On its target, an EthD domain-containing protein from leotiomyceta, this nanobody covers a patch of helical surface, a neighbouring loop and the start of a strand. Much of the patch is nonpolar, with an aspartate and a glutamine in the loop. All structures and binding effects here are computed, not measured.

Target sequence: MPAIITVAYPRPSGEVKFDLQYYLDKHMPLVSKTWGPSGLKSWTITEHSEGPYVIQAILQWESAGAFGTAAATEGGKEIFADVPNFTDLQPIVLTGEVKGTWSA

Starting nanobody, numbered sequentially rather than by an antibody scheme: EVQLVESGGGLVQPGGSLTLSCAASGFFFQLDAMAWYRQAPGKKRELVAGINFKGKTKYDDSVKGRFTISRDNAKNSVYLQMNSLRAEDTAVYYCARLRDYDDRDSADVWGQGTLVTVSS

Predicted starting complex, target first:
Amino acid sequence: MPAIITVAYPRPSGEVKFDLQYYLDKHMPLVSKTWGPSGLKSWTITEHSEGPYVIQAILQWESAGAFGTAAATEGGKEIFADVPNFTDLQPIVLTGEVKGTWSA
Amino acid sequence: EVQLVESGGGLVQPGGSLTLSCAASGFFFQLDAMAWYRQAPGKKRELVAGINFKGKTKYDDSVKGRFTISRDNAKNSVYLQMNSLRAEDTAVYYCARLRDYDDRDSADVWGQGTLVTVSS
């Protein structure tokens, strides 16, 4: 079953510390290189001007199982260890199986 | 399924030491904030110590200098080293996952608790 993994960075009460340039230029390319061979199909990053989250990543995966396996490898550990290099916000990770789609 | 299992509680004399352990399963531990809470008889459950995913720690004033929270991401575990124990430290100690490190009311997963009794 195809899956979407959502990684969302909560909006803090104070200053937002999120280095978006590093995230797009360093972190996400590491994600692509590491997880592309393992079942990651695409990613999309949004920046939110309001609401409970400031940054969201939408990751399309072959399956939730493929993500779980990939996240548990040394490559996954390297990706998670990179998070402090661009933010001090604690991300929320949601795993969802795709139950429907539509495209114009 | 997300589970937290505490261990290491017991009876100890004043001035003694204990190490509490919390084993986590079923989630991405290295991205989570974790905390220890305690509840003495007749009192509210209160935050004792917290640790975020980057290893930043915080402590209730009553335990600063005596307690140390730590984490081992390889073992999916968080620890509370308790030194110089006092009778007022007697409580059931709970491990919890915090959705928001900065919000002590954001705990969404709790362990079963482990009893610490400090008594002569």

In the binder's first binding loop, CDR1, Phe28, Gln30 and Leu31 gather around target Phe80. In CDR2, Phe53 and Lys54 meet target Pro84 and the adjoining loop. Binder Ala33 in CDR1 and Leu98 in CDR3 make backbone hydrogen bonds to target Gln90. Each candidate adds mutations to the working design, the best binder so far.

## Candidate 1

Q: Do F28M and L31Y reduce the binder's affinity for the target?

A: Yes, predicted affinity decreases. Binder Phe28 rests against target Phe67, Ala71 and Phe80, and binder Leu31 against target Phe80 and Pro91. Tyrosine may be too bulky for the leucine's place, but the variant has no reliable placement to confirm this. Both mutations are dropped.

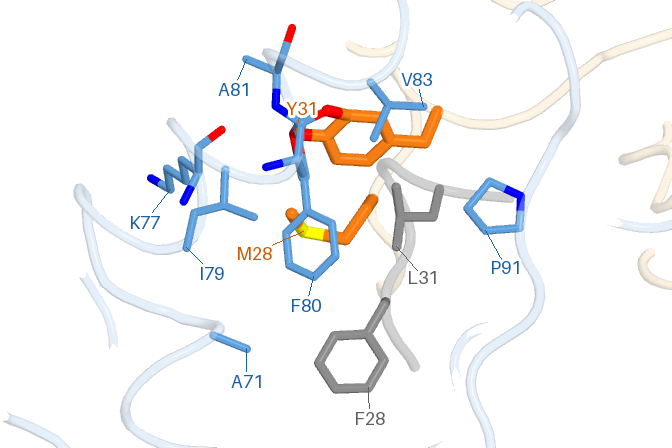
L31Y and F28M near target Ala71, Phe80 and Pro91, with old side chains gray, new ones orange and target residues blue. These views use one predicted model apiece and draw its polar contacts as dashes; the text goes by what most predictions agree on, which may be fewer bonds.

## Candidate 2

Q: Do F28W and A33H weaken the interaction with the target?

A: Yes, the modelled interaction weakens. Both enlarge CDR1 side chains, one facing target Phe67 and Phe80, the other beside target Gln90. Crowding is plausible, though the new contacts are uncertain. The starting design stays.

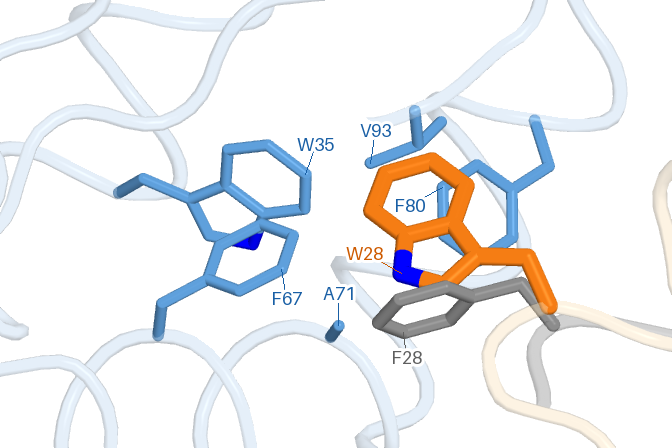
F28W beside target Trp35, Phe67, Ala71 and Phe80.

## Candidate 3

Q: Good or bad for binding: K54R with L98I?

A: Bad, by prediction. Binder Lys54 lies against target Pro84 and Asp88, while binder Leu98 has a backbone hydrogen bond to target Gln90. The swaps preserve charge and nonpolar character respectively, yet no dependable pose emerges, leaving the loss unexplained. Neither is kept.

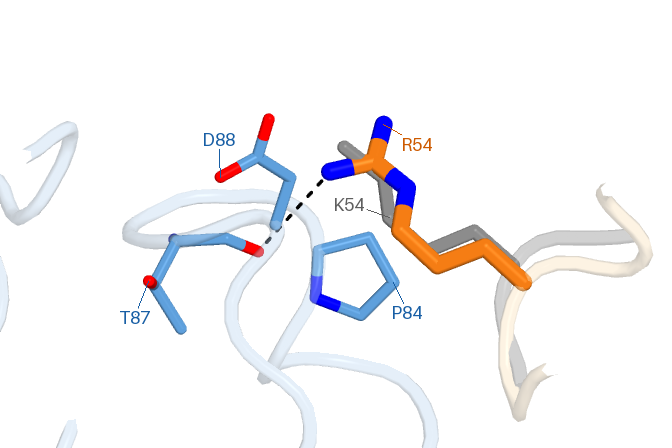
K54R beside target Pro84, Thr87 and Asp88.

## Candidate 4

Q: May I ask whether A33Q with R99G is bad news for binding?

A: Yes, the prediction is bad news. Binder Ala33 hydrogen-bonds to target Gln90, and Arg99 in CDR3 only grazes target Gln90 and Ile92. Glutamine needs more room and glycine may loosen the loop, but how this variant sits is unclear. It is set aside.

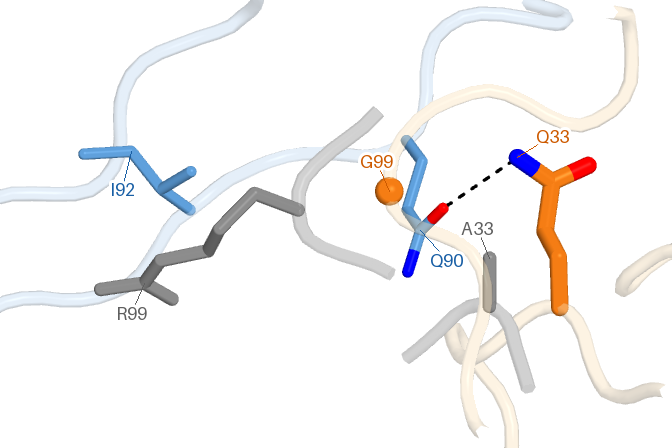
A33Q and R99G near target Gln90 and Ile92.

## Candidate 5

Q: Should F28V with D32A be considered a downgrade from the working design?

A: No, it is a large predicted upgrade. Binder Val28 keeps target Phe67 and Phe80 but gives up Ala71, while binder Leu31 gains contact with target Val93. Binder Ala32, like the aspartate before it, only brushes target Gln90. Smaller side chains and the loss of a charge may let CDR1 settle against this nonpolar surface, though neither mutation can take the credit alone. Both are carried forward.

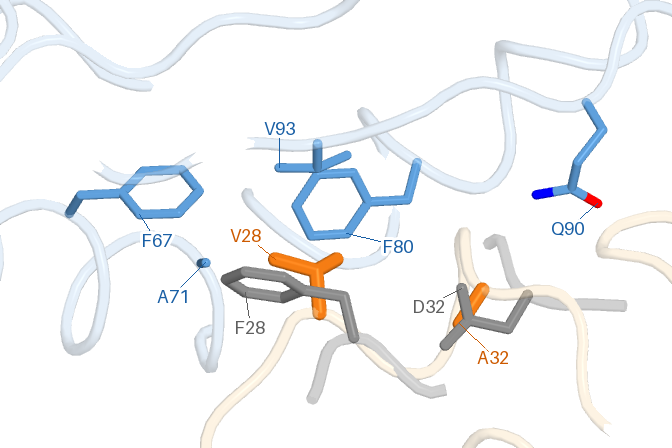
F28V and D32A with target Phe67, Phe80, Gln90 and Val93.

## Candidate 6

Q: Is the effect of L31R and Y101F on affinity positive, negative, or null?

A: Strongly negative, as computed. Binder Leu31 nestles among target Phe80, Val83, Pro91 and Val93, whereas Tyr101 in CDR3 hardly reaches target Gln90. No trustworthy pose results, but a charged arginine probably suits that greasy hollow poorly. Both are discarded.

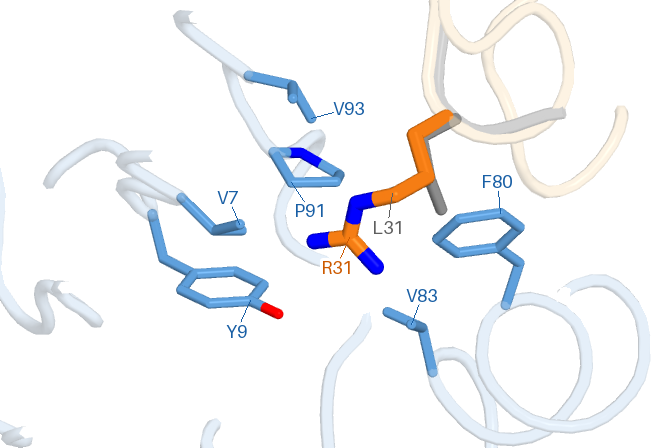
L31R, laid onto the earlier design's pose, among target Phe80, Val83, Pro91 and Val93.

## Candidate 7

Q: Do F53N and R99V reduce affinity for the target?

A: Yes, predicted affinity falls sharply. Binder Phe53 spans target Val83, Pro84 and Asp88 through Pro91, while binder Arg99 just skims target Ile92. A small, polar asparagine probably cannot replace the ring's broad contact, although the variant cannot be placed with confidence. The working design stands.

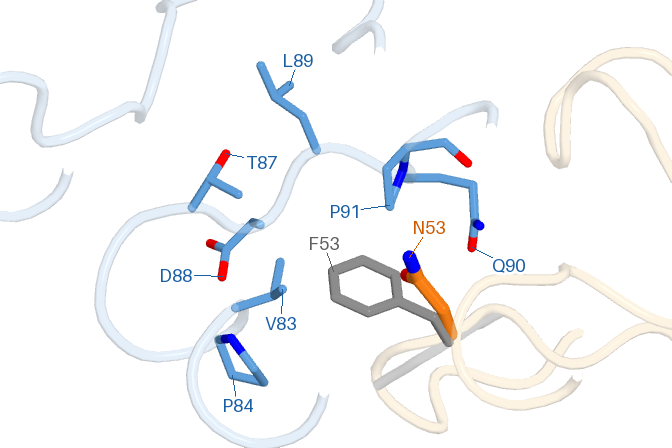
F53N, laid onto the earlier design's pose, by target Val83, Pro84 and Thr87 through Pro91.

## Candidate 8

Q: Do R99L and Y101L weaken the interaction between binder and target?

A: No, the modelled interaction tightens. Binder Leu99 sits against target Ile92, which the arginine only grazed. Binder Leu101 has no lasting target contact, where tyrosine brushed target Gln90. Pairing two nonpolar side chains is a likely source of the gain, but the change at 101 may contribute too. Both join the working design.

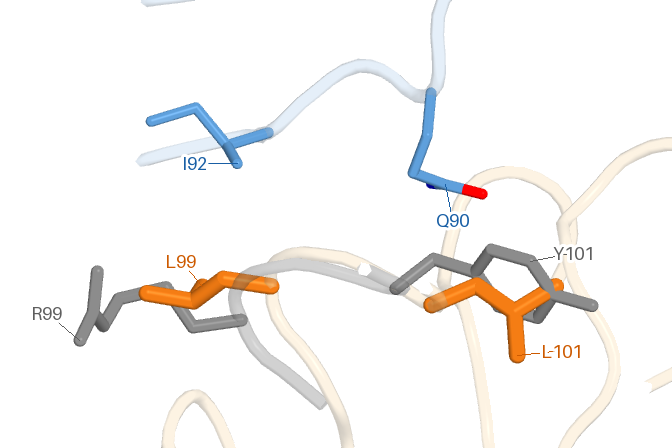
R99L and Y101L near target Gln90 and Ile92.

## Candidate 9

Q: Good or bad for binding: Q30G with F53W?

A: Very bad, by prediction. Binder Gln30 hydrogen-bonds to the backbone of target Lys77 and leans on target Phe80; glycine does neither. Binder Trp53 keeps most of the phenylalanine's contacts but loses target Asp88 and the backbone hydrogen bond to Gln90. Binder Leu31, Ala33 and Lys54 also lose some packing, suggesting a wider shift. Neither mutation is kept.

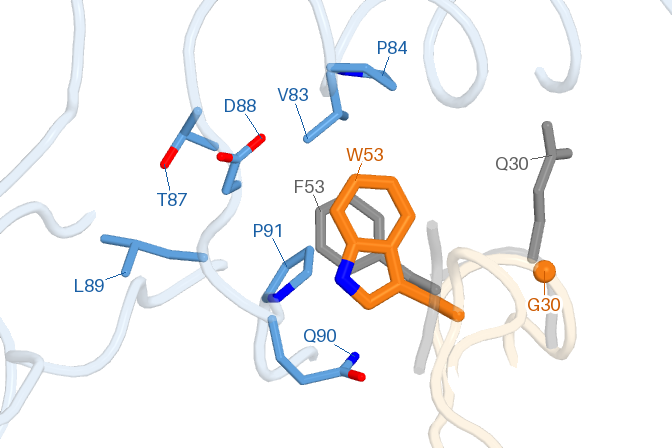
F53W and Q30G with target Val83, Pro84 and Thr87 through Pro91.

## Candidate 10

Q: If you don't mind my asking, is V28F with L99Q bad news for binding?

A: Yes, the prediction is very bad news. The restored binder Phe28 adds contacts with target Ala71 and Val93, but binder Leu31 loses its hold on that valine. The polar Gln99 of the binder only skims target Gln90 and Ile92. The ring may displace its neighbour, so touching more residues need not help. The pair is dropped.

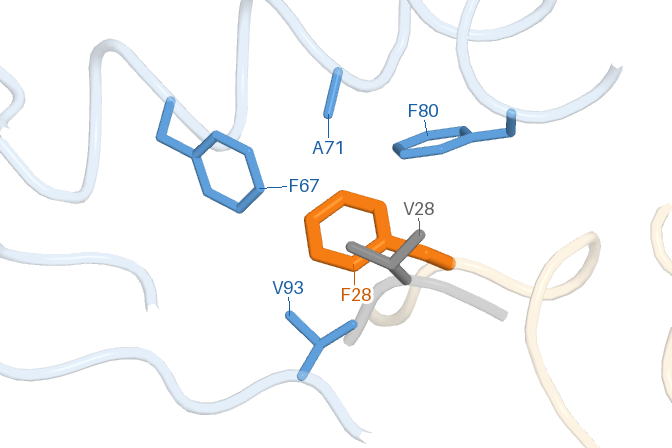
V28F among target Phe67, Ala71, Phe80 and Val93.

## Candidate 11

Q: Should we regard L31S with F53W as a downgrade from the working design?

A: Yes, a large predicted downgrade. Binder Leu31 and Phe53 make the broadest contacts, sharing target Val83 and Pro91. Serine likely leaves the leucine's hollow unfilled, and tryptophan may again fit awkwardly, though no reliable pose shows this. The working design is unchanged.

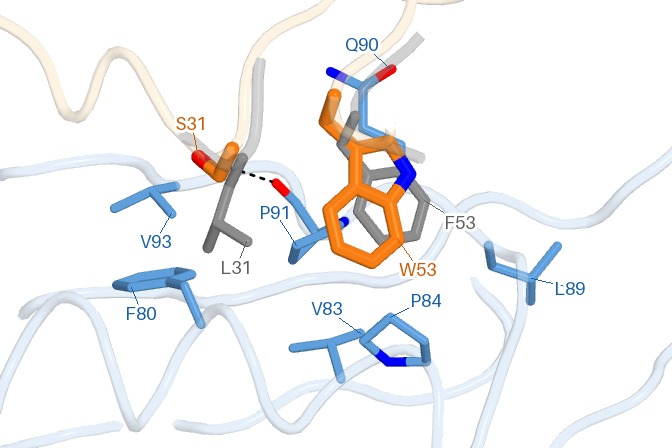
F53W and L31S with target Phe80, Val83, Pro84, Pro91 and Val93.

## Candidate 12

Q: Is the effect of A32P and F53M on affinity positive, negative, or null?

A: The computed effect is strongly negative. Binder Ala32 scarcely meets target Gln90, but proline could distort the backbone beside binder Leu31. Methionine lacks the flat ring that binder Phe53 lays across the target loop. With the new arrangement uncertain, both remain inferences. Neither mutation stays.

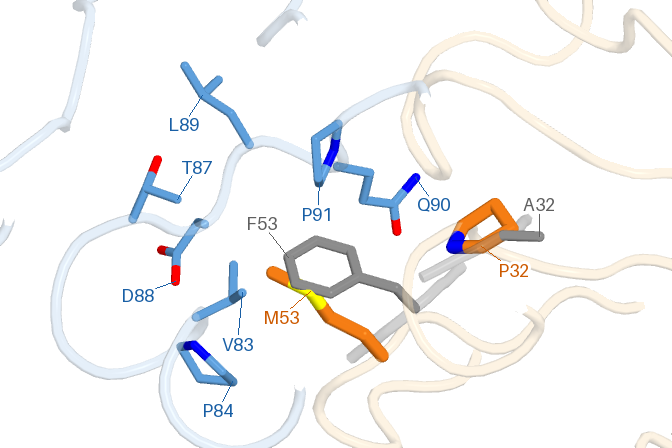
F53M and A32P near target Val83, Pro84, Gln90 and Pro91.

## Candidate 13

Q: Do A32D and L99R lower the binder's affinity?

A: Yes, expected affinity drops steeply. Both restore original charges. Binder Asp32 lightly touches target Pro91 as well as Gln90, and binder Arg99 rests on target Ile92 as the leucine did. The contacts explain little; the cost may lie in stripping water from charged groups near nonpolar surface. Alanine and leucine remain.

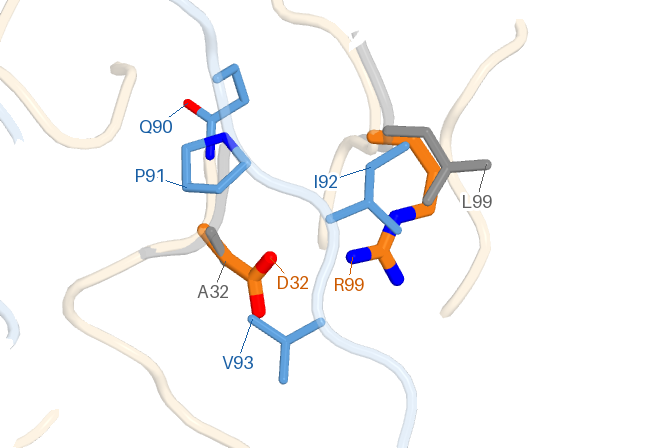
L99R and A32D beside target Gln90, Pro91, Ile92 and Val93.

## Candidate 14

Q: Do V28P and A32I weaken the interaction?

A: Yes, it is predicted to weaken greatly. Proline may bend CDR1 where binder Val28 meets target Phe67 and Phe80, and isoleucine may crowd the alanine's spot near target Gln90. No convincing pose is available to test either idea. Both are set aside.

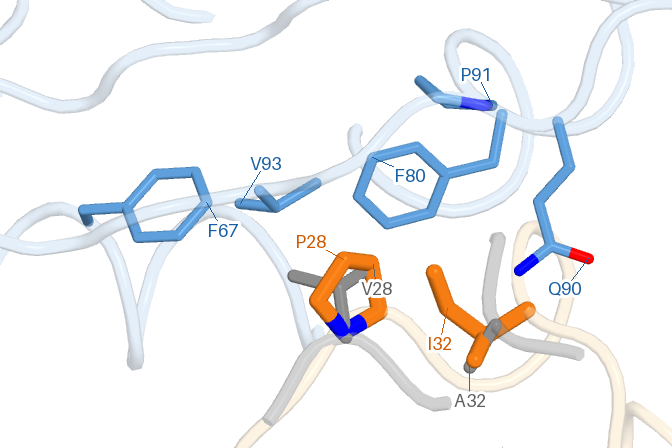
V28P and A32I with target Phe67, Phe80 and Gln90.

## Candidate 15

Q: Good or bad for binding: A32N with L101Y?

A: Very bad, as modelled. Binder position 32 still only brushes target Gln90, and 101 still has no stable contact. Binder Ala33, Leu98 and Leu99 gain backbone hydrogen bonds to target Gln90, but Ala33 stops packing against it. Binder Leu31 loses both its own bond to that glutamine and its contact with target Val93. The seating of Leu31 may matter more than the added bonds. The pair is discarded.

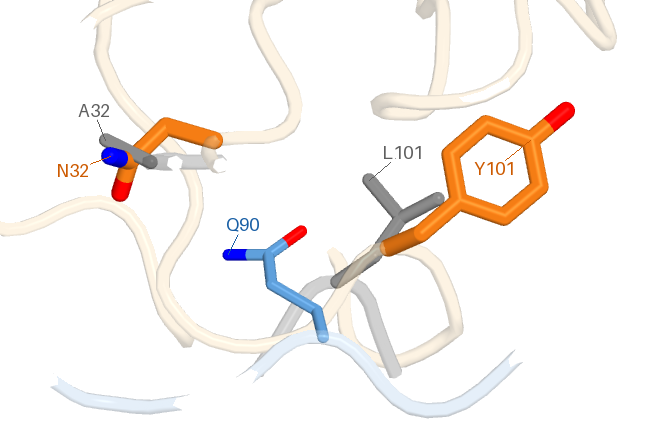
A32N and L101Y with target Gln90.

## Candidate 16

Q: I would like to ask whether V28I with K54W is bad news for binding.

A: Yes, it is predicted to be very bad news. Binder Lys54 lies on target Pro84 and forms a salt bridge with target Asp88, which tryptophan cannot make. Isoleucine adds bulk by target Phe67 and Phe80. Either could hurt, and the variant's placement is unresolved. Neither is kept.

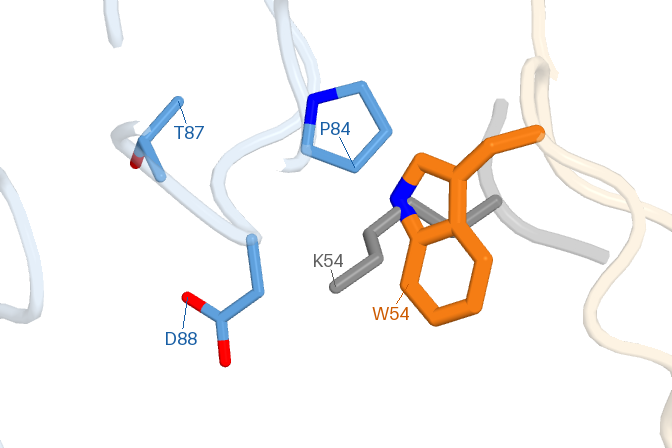
K54W beside target Pro84, Thr87 and Asp88.

## Candidate 17

Q: Should K54V with L99W count as a downgrade from the working design?

A: Yes, a predicted downgrade. Binder Val54 still touches target Pro84 but loses the salt bridge to target Asp88, while binder Trp99 keeps contact with target Ile92. The missing charge pair is the likelier cause, though the larger ring may share the blame. The working design stays.

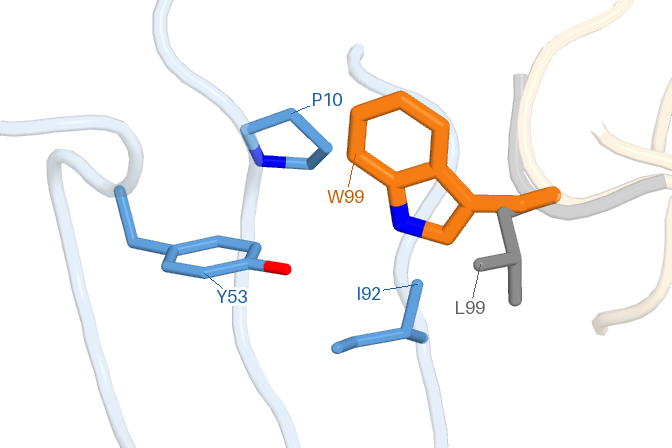
L99W near target Pro10, Tyr53 and Ile92.

## What the target asks of a binder

The best design is candidate 8, carrying F28V, D32A, R99L and Y101L. It is predicted to bind far better than the start, with moderate confidence in its modelled interface.

Final sequence: EVQLVESGGGLVQPGGSLTLSCAASGFVFQLAAMAWYRQAPGKKRELVAGINFKGKTKYDDSVKGRFTISRDNAKNSVYLQMNSLRAEDTAVYYCARLLDLDDRDSADVWGQGTLVTVSS

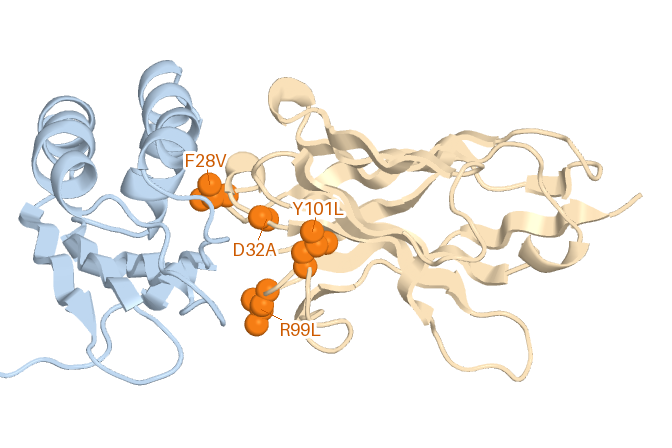
The whole final complex, with the target pale blue, the binder pale orange and side chains that differ from the start as orange spheres.

The predictions favor an interface carried by binder Leu31, among target Phe80, Val83, Pro91 and Val93, and binder Phe53, across the target loop, each with a backbone hydrogen bond to target Gln90. Around them they favor a compact valine at binder position 28 against target Phe67 and Phe80, a small neutral alanine at 32, and leucine at 99 against target Ile92. Binder Gln30 supplies a hydrogen bond to the backbone of target Lys77, and binder Lys54 a positive charge for target Asp88. Binder Leu101 is retained without a clear contact role.

Because mutations come in pairs, each preference is an inference. The predictions lean against polar or larger replacements at binder position 31, replacing the phenylalanine at 53, extra bulk at 28, 32 or 33, proline at 28 or 32, charge at 32 or 99, and giving up the lysine at 54.